Engineer: The target is an FBD domain-containing protein from Brassicaceae.

Target sequence: MPEVVEAKVVFIYSNPEKLMRSLTSVKRLSLCLSASMLQHNIGFYQLVHLELCGCRPKWWDLLTWMLESSPKLQVLKLNKCEERCYRFIKPIEGCWRQPSSVPKCLLLHLNTFEWKYYNRRQEEKKLVAYILENTRHLKIAAFTAWKLKELWKLKELVSLPRASSSCQLLFD

Starting minibinder: MVNVLLIYDRDEDNNAVLSIEVFDEDTGDLELETIHFSPEETRRLNSDVIYFRPFFRLRGATPSSTRRFIRSIGRLVLGPGFQ

Here is the predicted structure of the unmutated complex.
């Protein structure tokens, strides 16, 4: 059987657990999922690059779970859902619940964090603050706004505490 | 490397449609196939899946192992009624 090196998964529904178990060896993964059933003994021990789309509901739980399950992660990118996902998934507000302990990837390996279409919501700022405060080797934190004229508002993030003194905040 | 893109959706009659794209990065060969399921075949598939669009990049794949990989993914997601 061939080796899966990279995967991008877009699901409208279903329990993706069986598929995710088949992808545990990938180095690069992009997920656009709405499922809540990602739990138990699934580890992404070789995963270096993760992109998540904000498909609600349960997007926050998926993010937390992936951080806890991906100890060697170096690059985390957050993005909007694809437009097709909206025909089946309605936006649902949830609360970010930070992990009970800081995931190993934040302490040891993560060097690049990017958020496309960062929208300055309270829960989004909480997540950014958590990442900046706990990611000891972060080199780059990049943010894009929905509108270019609102880009200056993102600079409010500059005042957030950073675990990494060399972290460069980029606003595009 | 070999790239596999699947696009699973429902047509206007609510029958399953699966599009398969296989691209060989080394040769530039592109193969395209579309499978239209009958109403009976559609009923055998996992009804909880409406839209499924995975992309996979495979190392060490041959045409035959790529086809086996696609069947394996289909059975994992769409159920044992997928062949």
């Amino acid at each position: 059987m061939p080796e899966v090196v990279e995967a991008k998964v877009v699901f409208i529904y279903s329990n993706p657990e069986k598929l995710m178990r088949s992808l545990t060896s990938v180095k690069r993964l992009s997920l656009c999922l709405s499922a809540s059933m990602l739990q138990h003994n699934i580890g992404f021990y070789q995963l270096v690059h993760l992109e998540l789309c904000g498909c609600r509901p349960k997007w926050w739980d998926l993010l937390t779970w992936m951080l806890e399950s991906s100890p060697k992660l170096q690059v985390l990118k957050l993005n909007k859902c694809e437009e097709r996902c909206y025909r089946f998934i309605k936006p649902i507000e949830g609360c970010w619940r930070q992990p009970s302990s800081v995931p190993k990837c934040l302490l040891l390996h993560l060097n690049t964090f990017e958020w496309k279409y960062y929208n300055r919501r309270q829960e989004e700022k909480k997540l950014v603050a958590y990442i900046l405060e706990n990611t000891r080797h972060l080199k780059i934190a990049a943010f894009t706004a929905w509108k270019l004229k609102e880009l200056w508002k993102l600079k409010e993030l500059v005042s957030l505490p950073r675990a990494s003194s060399s972290c460069q905040l980029l606003f595009d | 490397m070999v790239n596999v893109l699947l696009i699973y959706d429902r047509d206007e009659d609510n029958n399953a449609v699966l599009s398969i794209e296989v691209f060989d990065e080394d040769t530039g060969d592109l193969e395209l196939e579309t499978i239209h399921f009958s109403p009976e075949e559609t009923r055998r598939l996992n009804s909880d899946v409406i839209y499924f669009r995975p992309f996979f990049r495979l190392r060490g794949a041959t045409p035959s192992s790529t086809r086996r990989f696609i069947r394996s993914i289909g059975r994992l997601v769409l159920g044992p009624g997928f062949q």

All structures here, and every gain, loss or tie in binding, are computed rather than measured.

What does the binder mutation M1I do?

Analyst: The binder's Met1, in a loop, rests against target Val5. With isoleucine, predicted affinity is about the same. Ile1 makes no lasting contact, while binder Arg57 gains a salt bridge to target Glu6. The methionine seems dispensable, and the starting design remains the baseline.

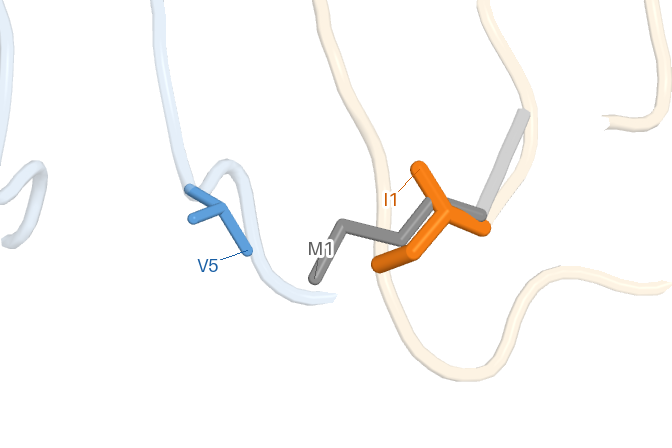
M1I is shown near target Val5, with the old side chain gray, the new one orange and target residues blue. Dashes in these pictures mark polar contacts in a single prediction; the discussion ignores those that don't recur across predictions.

Engineer: What about Y51F, on the binder's fourth strand?

Analyst: Tyr51 lies against target Arg84. The mutant ranks level with the baseline. Phe51 keeps that contact, adds target Val10 and Ile12, and forms a backbone hydrogen bond with Ile12. These additions bring no clear advantage, but the hydroxyl appears unnecessary.

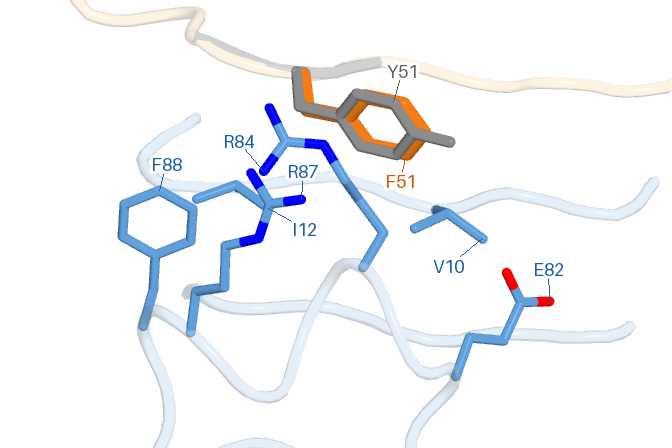
Y51F is shown among target residues including Val10, Ile12 and Arg84.

Engineer: And R57I, further along that strand?

Analyst: Arg57 makes backbone hydrogen bonds with target Val5 and Glu6, and leans on Glu6. Isoleucine is predicted to weaken binding. All those contacts survive, so the cost may come from removing a positive charge beside the acidic glutamate.

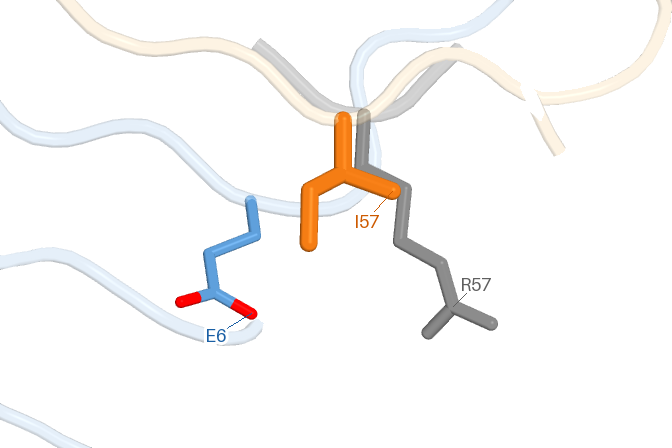
R57I is shown beside target Glu6.

Engineer: How does G60L fare?

Analyst: Gly60, in the loop after that strand, only grazes target Pro2. The mutant ranks lower. Leu60 meets target Val4, and the binder sits differently on the target. A bulky hydrophobic side chain may be hard to fit here in the original arrangement.

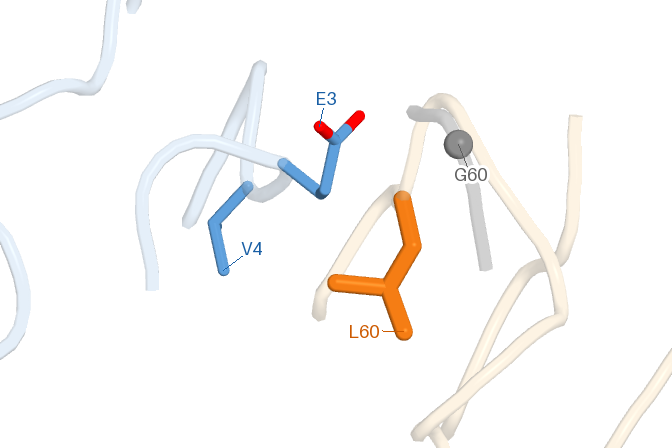
G60L is shown near target Glu3 and Val4, with the old binder overlaid on the new pose.

Engineer: Back at position 57, what does R57H do?

Analyst: It replaces the same arginine, which pairs with the backbone of target Val5 and Glu6 and touches Glu6. Predicted affinity falls. Histidine preserves those contacts, as isoleucine does, but is mostly uncharged at neutral pH. Both results suggest a preference for positive charge here.

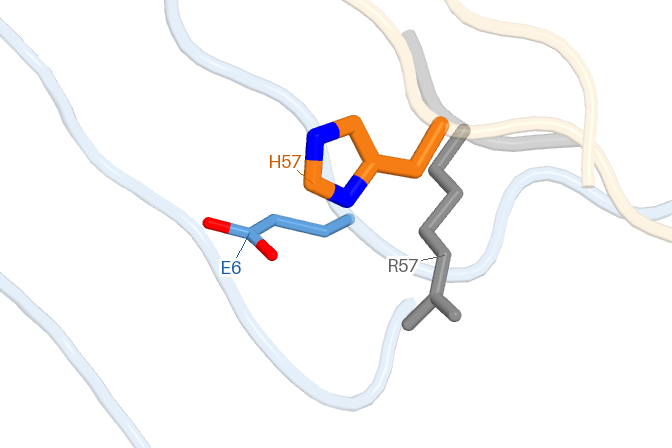
R57H is shown next to target Glu6.

Engineer: What happens with F69R, in the binder's second helix?

Analyst: Phe69 sits against target Val4. The modelled interaction gets weaker. Arg69 reaches target Met1, Pro2 and Val4, and hydrogen bonds to the Pro2 backbone. Binder Ser65 and Ile73 pick up target Pro2 and Leu19 respectively, while binder Arg57 stops leaning on target Glu6. Placing a charge on this nonpolar patch probably costs more than the added contacts return.

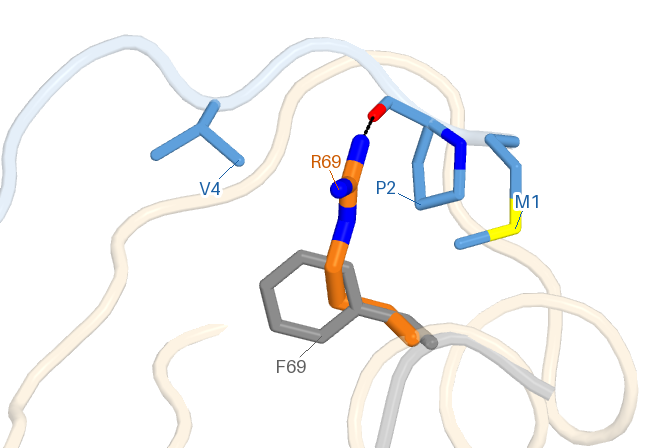
F69R is shown with target Met1, Pro2 and Val4.

Engineer: And F56K?

Analyst: Phe56, on the fourth strand, nestles among target Val4, Ala7 and Leu23. Lysine is predicted to impair binding severely. The binder can no longer be placed reliably, so its new contacts are unknown. The likely cause is trading a large ring for a charge within a hydrophobic cluster.

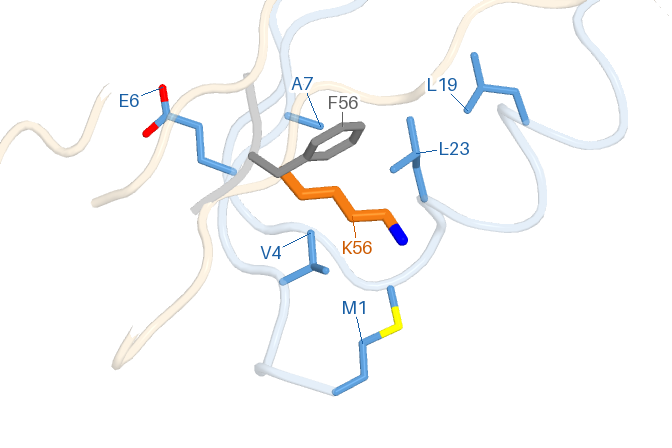
F56K is shown among target residues including Val4, Ala7 and Leu23.

Engineer: What does M1D give?

Analyst: Binder Met1 touches target Val5 in the baseline. Predicted binding is essentially unchanged. Asp1 hardly reaches that valine, binder Arg57 gains contact with it and a salt bridge to target Glu6, and binder Arg59 loses its bridge to target Glu3. Again, position 1 seems to matter little.

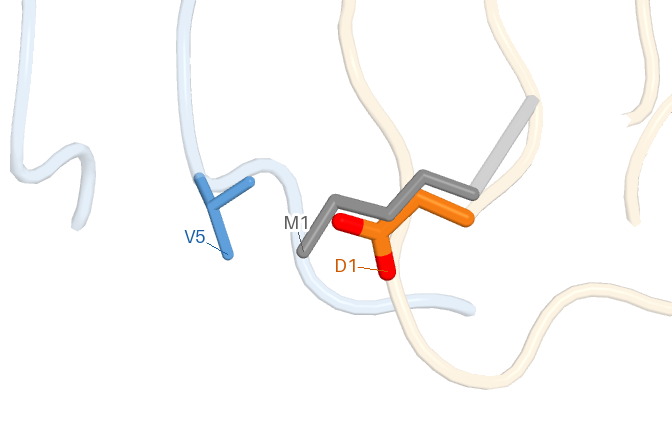
M1D is shown near target Val5.

Engineer: How about G60N?

Analyst: Gly60 has just its faint contact with target Pro2. This mutant ranks alongside the baseline, and Asn60 touches the proline just as lightly. Glycine is apparently not required: a polar side chain may stay in solvent, whereas leucine engages the target in a different pose.

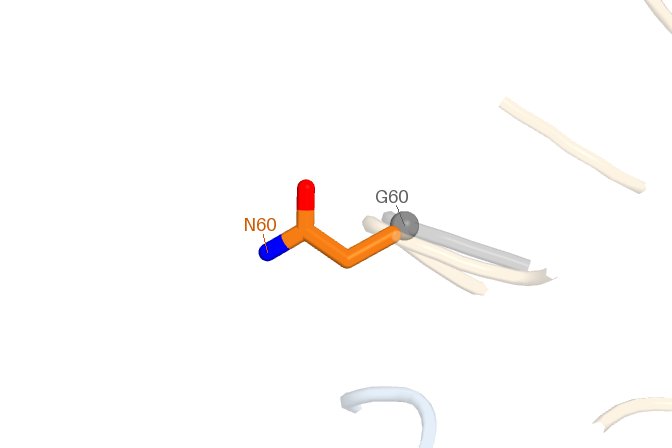
G60N is shown with no target residue close enough to draw.

Engineer: What about S72F, in the second helix?

Analyst: Ser72 has no consistent contact with the target. Predicted affinity rises sharply, and this mutant becomes the baseline. Phe72 lies against target Met1 and Ser22, plausibly covering surface that serine is too small to reach. The gain comes even though binder Val77 loses contact with target Leu19, and binder Arg59 comes near the similarly charged target Lys27.

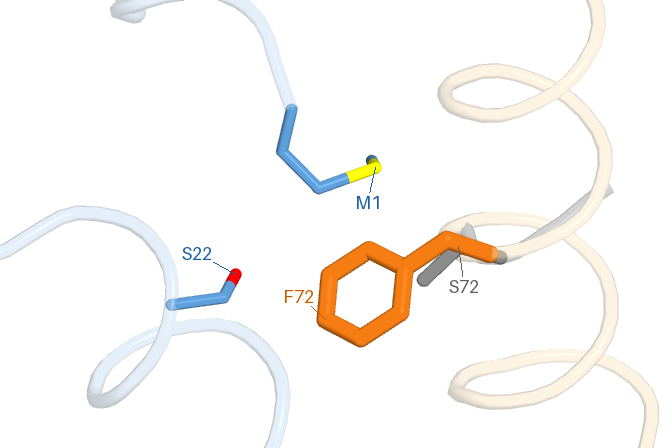
S72F is shown with target Met1 and Ser22.

Engineer: With S72F in place, what does F55R do?

Analyst: Phe55, on the fourth strand, lies across target Glu6 and Lys8 and makes a backbone hydrogen bond with Lys8. The mutant ranks far lower. Arg55 keeps only the hydrogen bond. Binder Tyr51 gains target Val10 and binder Arg59 moves away from target Lys27, without making up the loss. The ring probably covers the nonpolar stems of the two charged side chains, and arginine may also repel target Lys8.

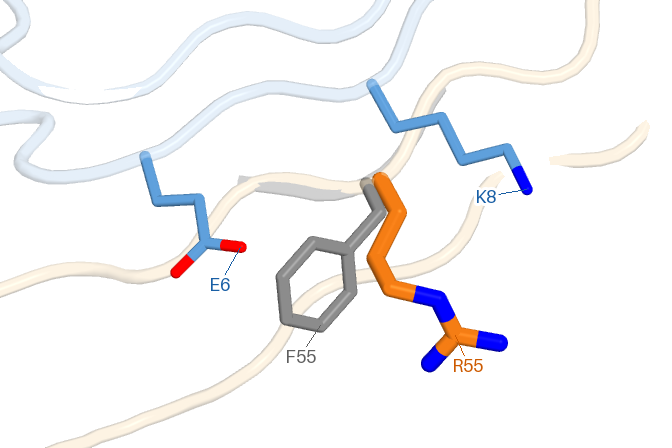
F55R is shown beside target Glu6 and Lys8.

Engineer: And next door, P54L?

Analyst: Pro54 only brushes target Lys8. Leucine is predicted to strengthen binding, so P54L joins S72F in the baseline. Leu54 fits against target Val9 and Leu19, and binder Tyr51 and Arg53 both settle onto target Val10. Binder Arg59 leaves target Lys27, and binder Phe72 loses target Ser22. Leucine likely buries more hydrophobic surface, and removing proline may also make the strand more regular.

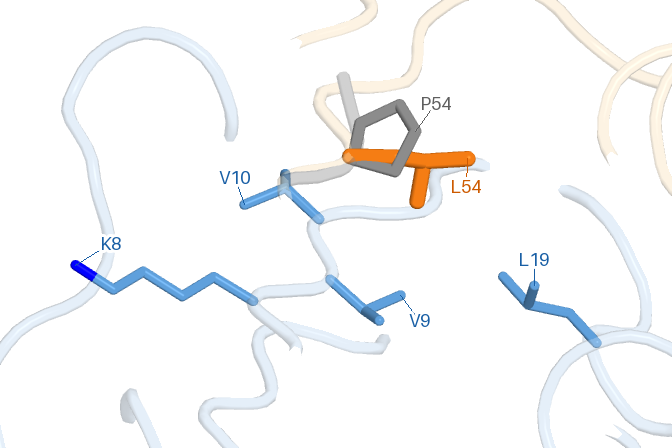
P54L is shown with target Lys8, Val9, Val10 and Leu19.

Engineer: How does R59K compare with that baseline?

Analyst: Arg59, at the end of the fourth strand, makes a backbone hydrogen bond and a salt bridge with target Glu3, and touches target Val5. Predicted affinity holds steady. Lys59 keeps the hydrogen bond and contacts both residues without the salt bridge, which suggests the bridge adds little.

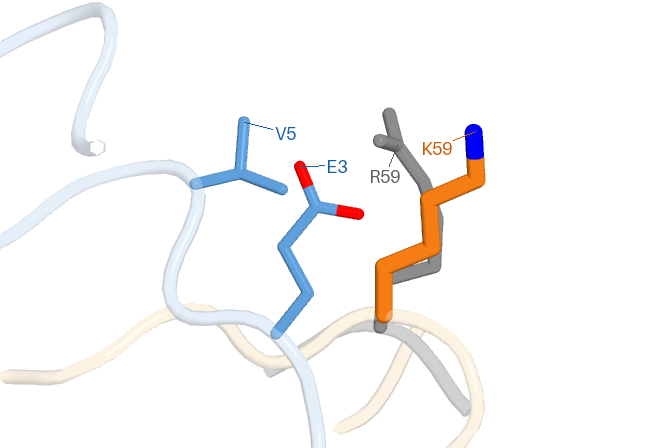
R59K is shown near target Glu3 and Val5.

Engineer: What does Y51F do in this background?

Analyst: Tyr51 now touches target Val10, Ile12 and Arg84, with a backbone hydrogen bond to Ile12. The ranking is again about even. Phe51 retains only Arg84, and binder Arg59 approaches target Lys27. The contacts gained with this mutation earlier are lost here, so they probably say little about the hydroxyl.

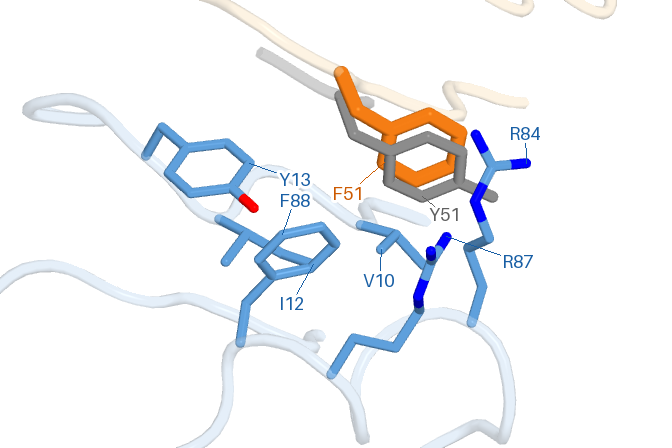
Y51F is shown with target residues including Val10, Ile12, Tyr13 and Arg84.

Engineer: And D48Y?

Analyst: Asp48, in the loop before the fourth strand, skims target Ile12, Tyr13 and Ser14. The modelled interaction is about as strong as before. Tyr48 only skims Tyr13 and Ser14, while binder Phe56 adds target Leu19. This position seems too peripheral for a ring to help.

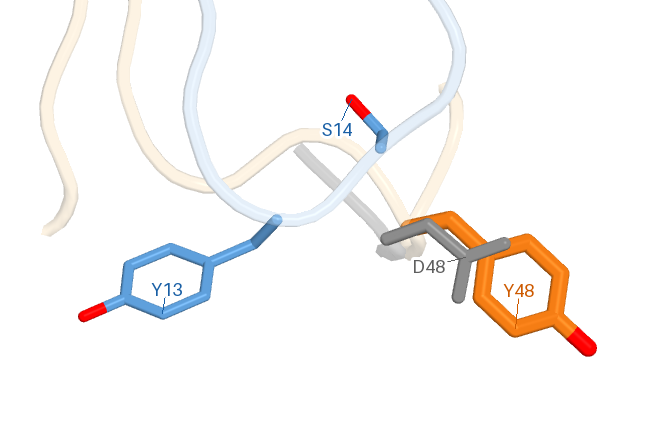
D48Y is shown beside target Tyr13 and Ser14.

Engineer: What comes of F52M?

Analyst: Phe52, on the fourth strand, rests on target Phe11. There is no clear change in predicted binding. Met52 holds the same contact, although binder Tyr51 loses target Val10. A flexible nonpolar side chain can apparently stand in for the ring.

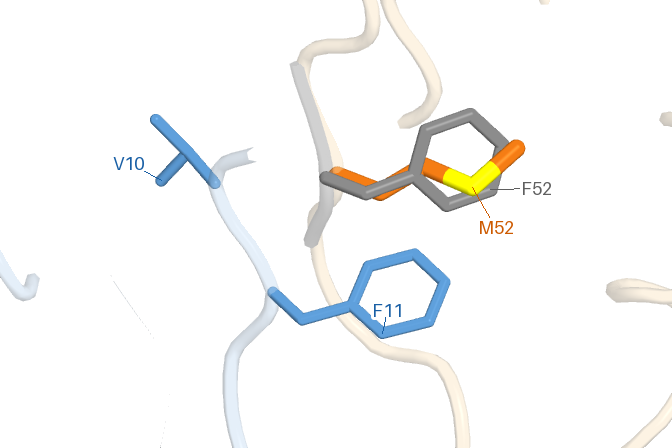
F52M is shown with target Val10 and Phe11.

Engineer: How about R59Y?

Analyst: Arg59 has its backbone bond and salt bridge to target Glu3, plus contact with target Val5. The mutant ranks about the same. Tyr59 keeps just the backbone bond. Together with the lysine result, this suggests the side chain contributes little.

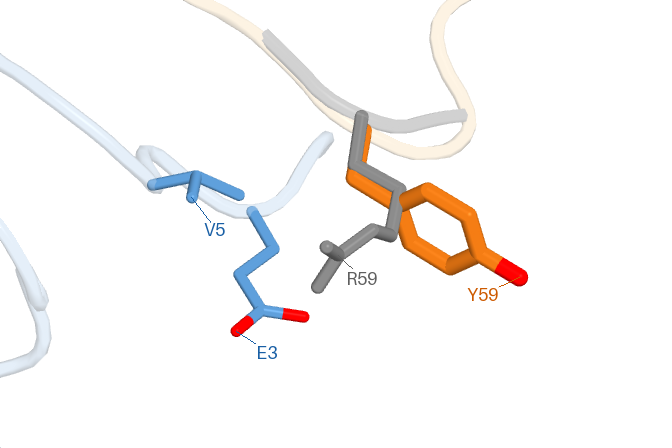
R59Y is shown next to target Glu3 and Val5.

Engineer: And F55Y?

Analyst: Phe55 spans target Glu6 and Lys8 and bonds to the Lys8 backbone. Predicted affinity stays level. Tyr55 preserves all of this, though binder Arg53 no longer rests against target Val10. Set beside the arginine result, this points to the value of an aromatic ring here.

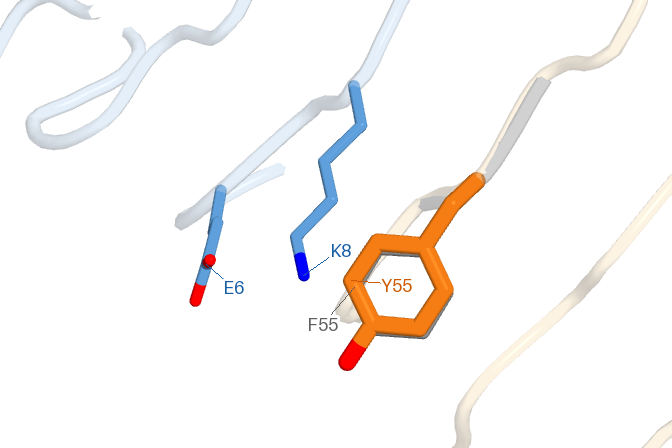
F55Y is shown with target Glu6 and Lys8.

Engineer: Which design ranks best overall?

Analyst: The one carrying S72F+P54L, which ranks far higher than the start and has a confidently predicted interface.

Final sequence: MVNVLLIYDRDEDNNAVLSIEVFDEDTGDLELETIHFSPEETRRLNSDVIYFRLFFRLRGATPSSTRRFIRFIGRLVLGPGFQ

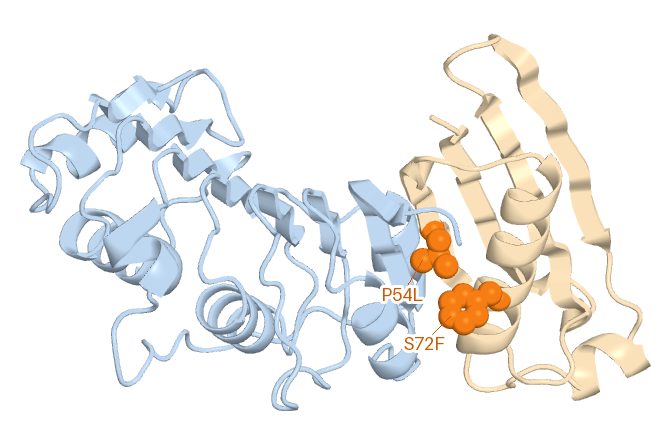
The whole final complex is shown with the target pale blue, the binder pale orange and the side chains of S72F+P54L as orange spheres.

Engineer: So what does this target want from a binder?

Analyst: The predictions favor a strand that pairs with the target's backbone between Glu3 and Ile12, through binder positions 51, 53, 55, 57 and 59. Pairing alone seems insufficient, since several mutants keep their backbone bonds and still rank lower.

Along that binder strand, they favor Phe56 against target Val4, Ala7 and Leu23, and leucine over proline at 54, against target Val9 and Leu19. Position 55 does well with phenylalanine or tyrosine across target Glu6 and Lys8. Arginine is preferred at 57, perhaps for its charge, although its salt bridge to target Glu6 appears in only some models.

On the binder's helix, they favor Phe69 against target Pro2 and Val4, and phenylalanine over serine at 72. Phe72 has no steady contact in the final model, so contacts do not fully explain its large benefit. That model also has salt bridges from binder Asp9 to target Arg84 and Arg87, and from binder Arg53 to target Glu82, but no mutant tests them.

Binder positions 1, 48, 51, 52 and 59 tolerate the substitutions tried. The predictions argue against replacing the rings at 55, 56 or 69 with a positive charge, putting isoleucine or histidine at 57, or placing leucine in the loop at 60.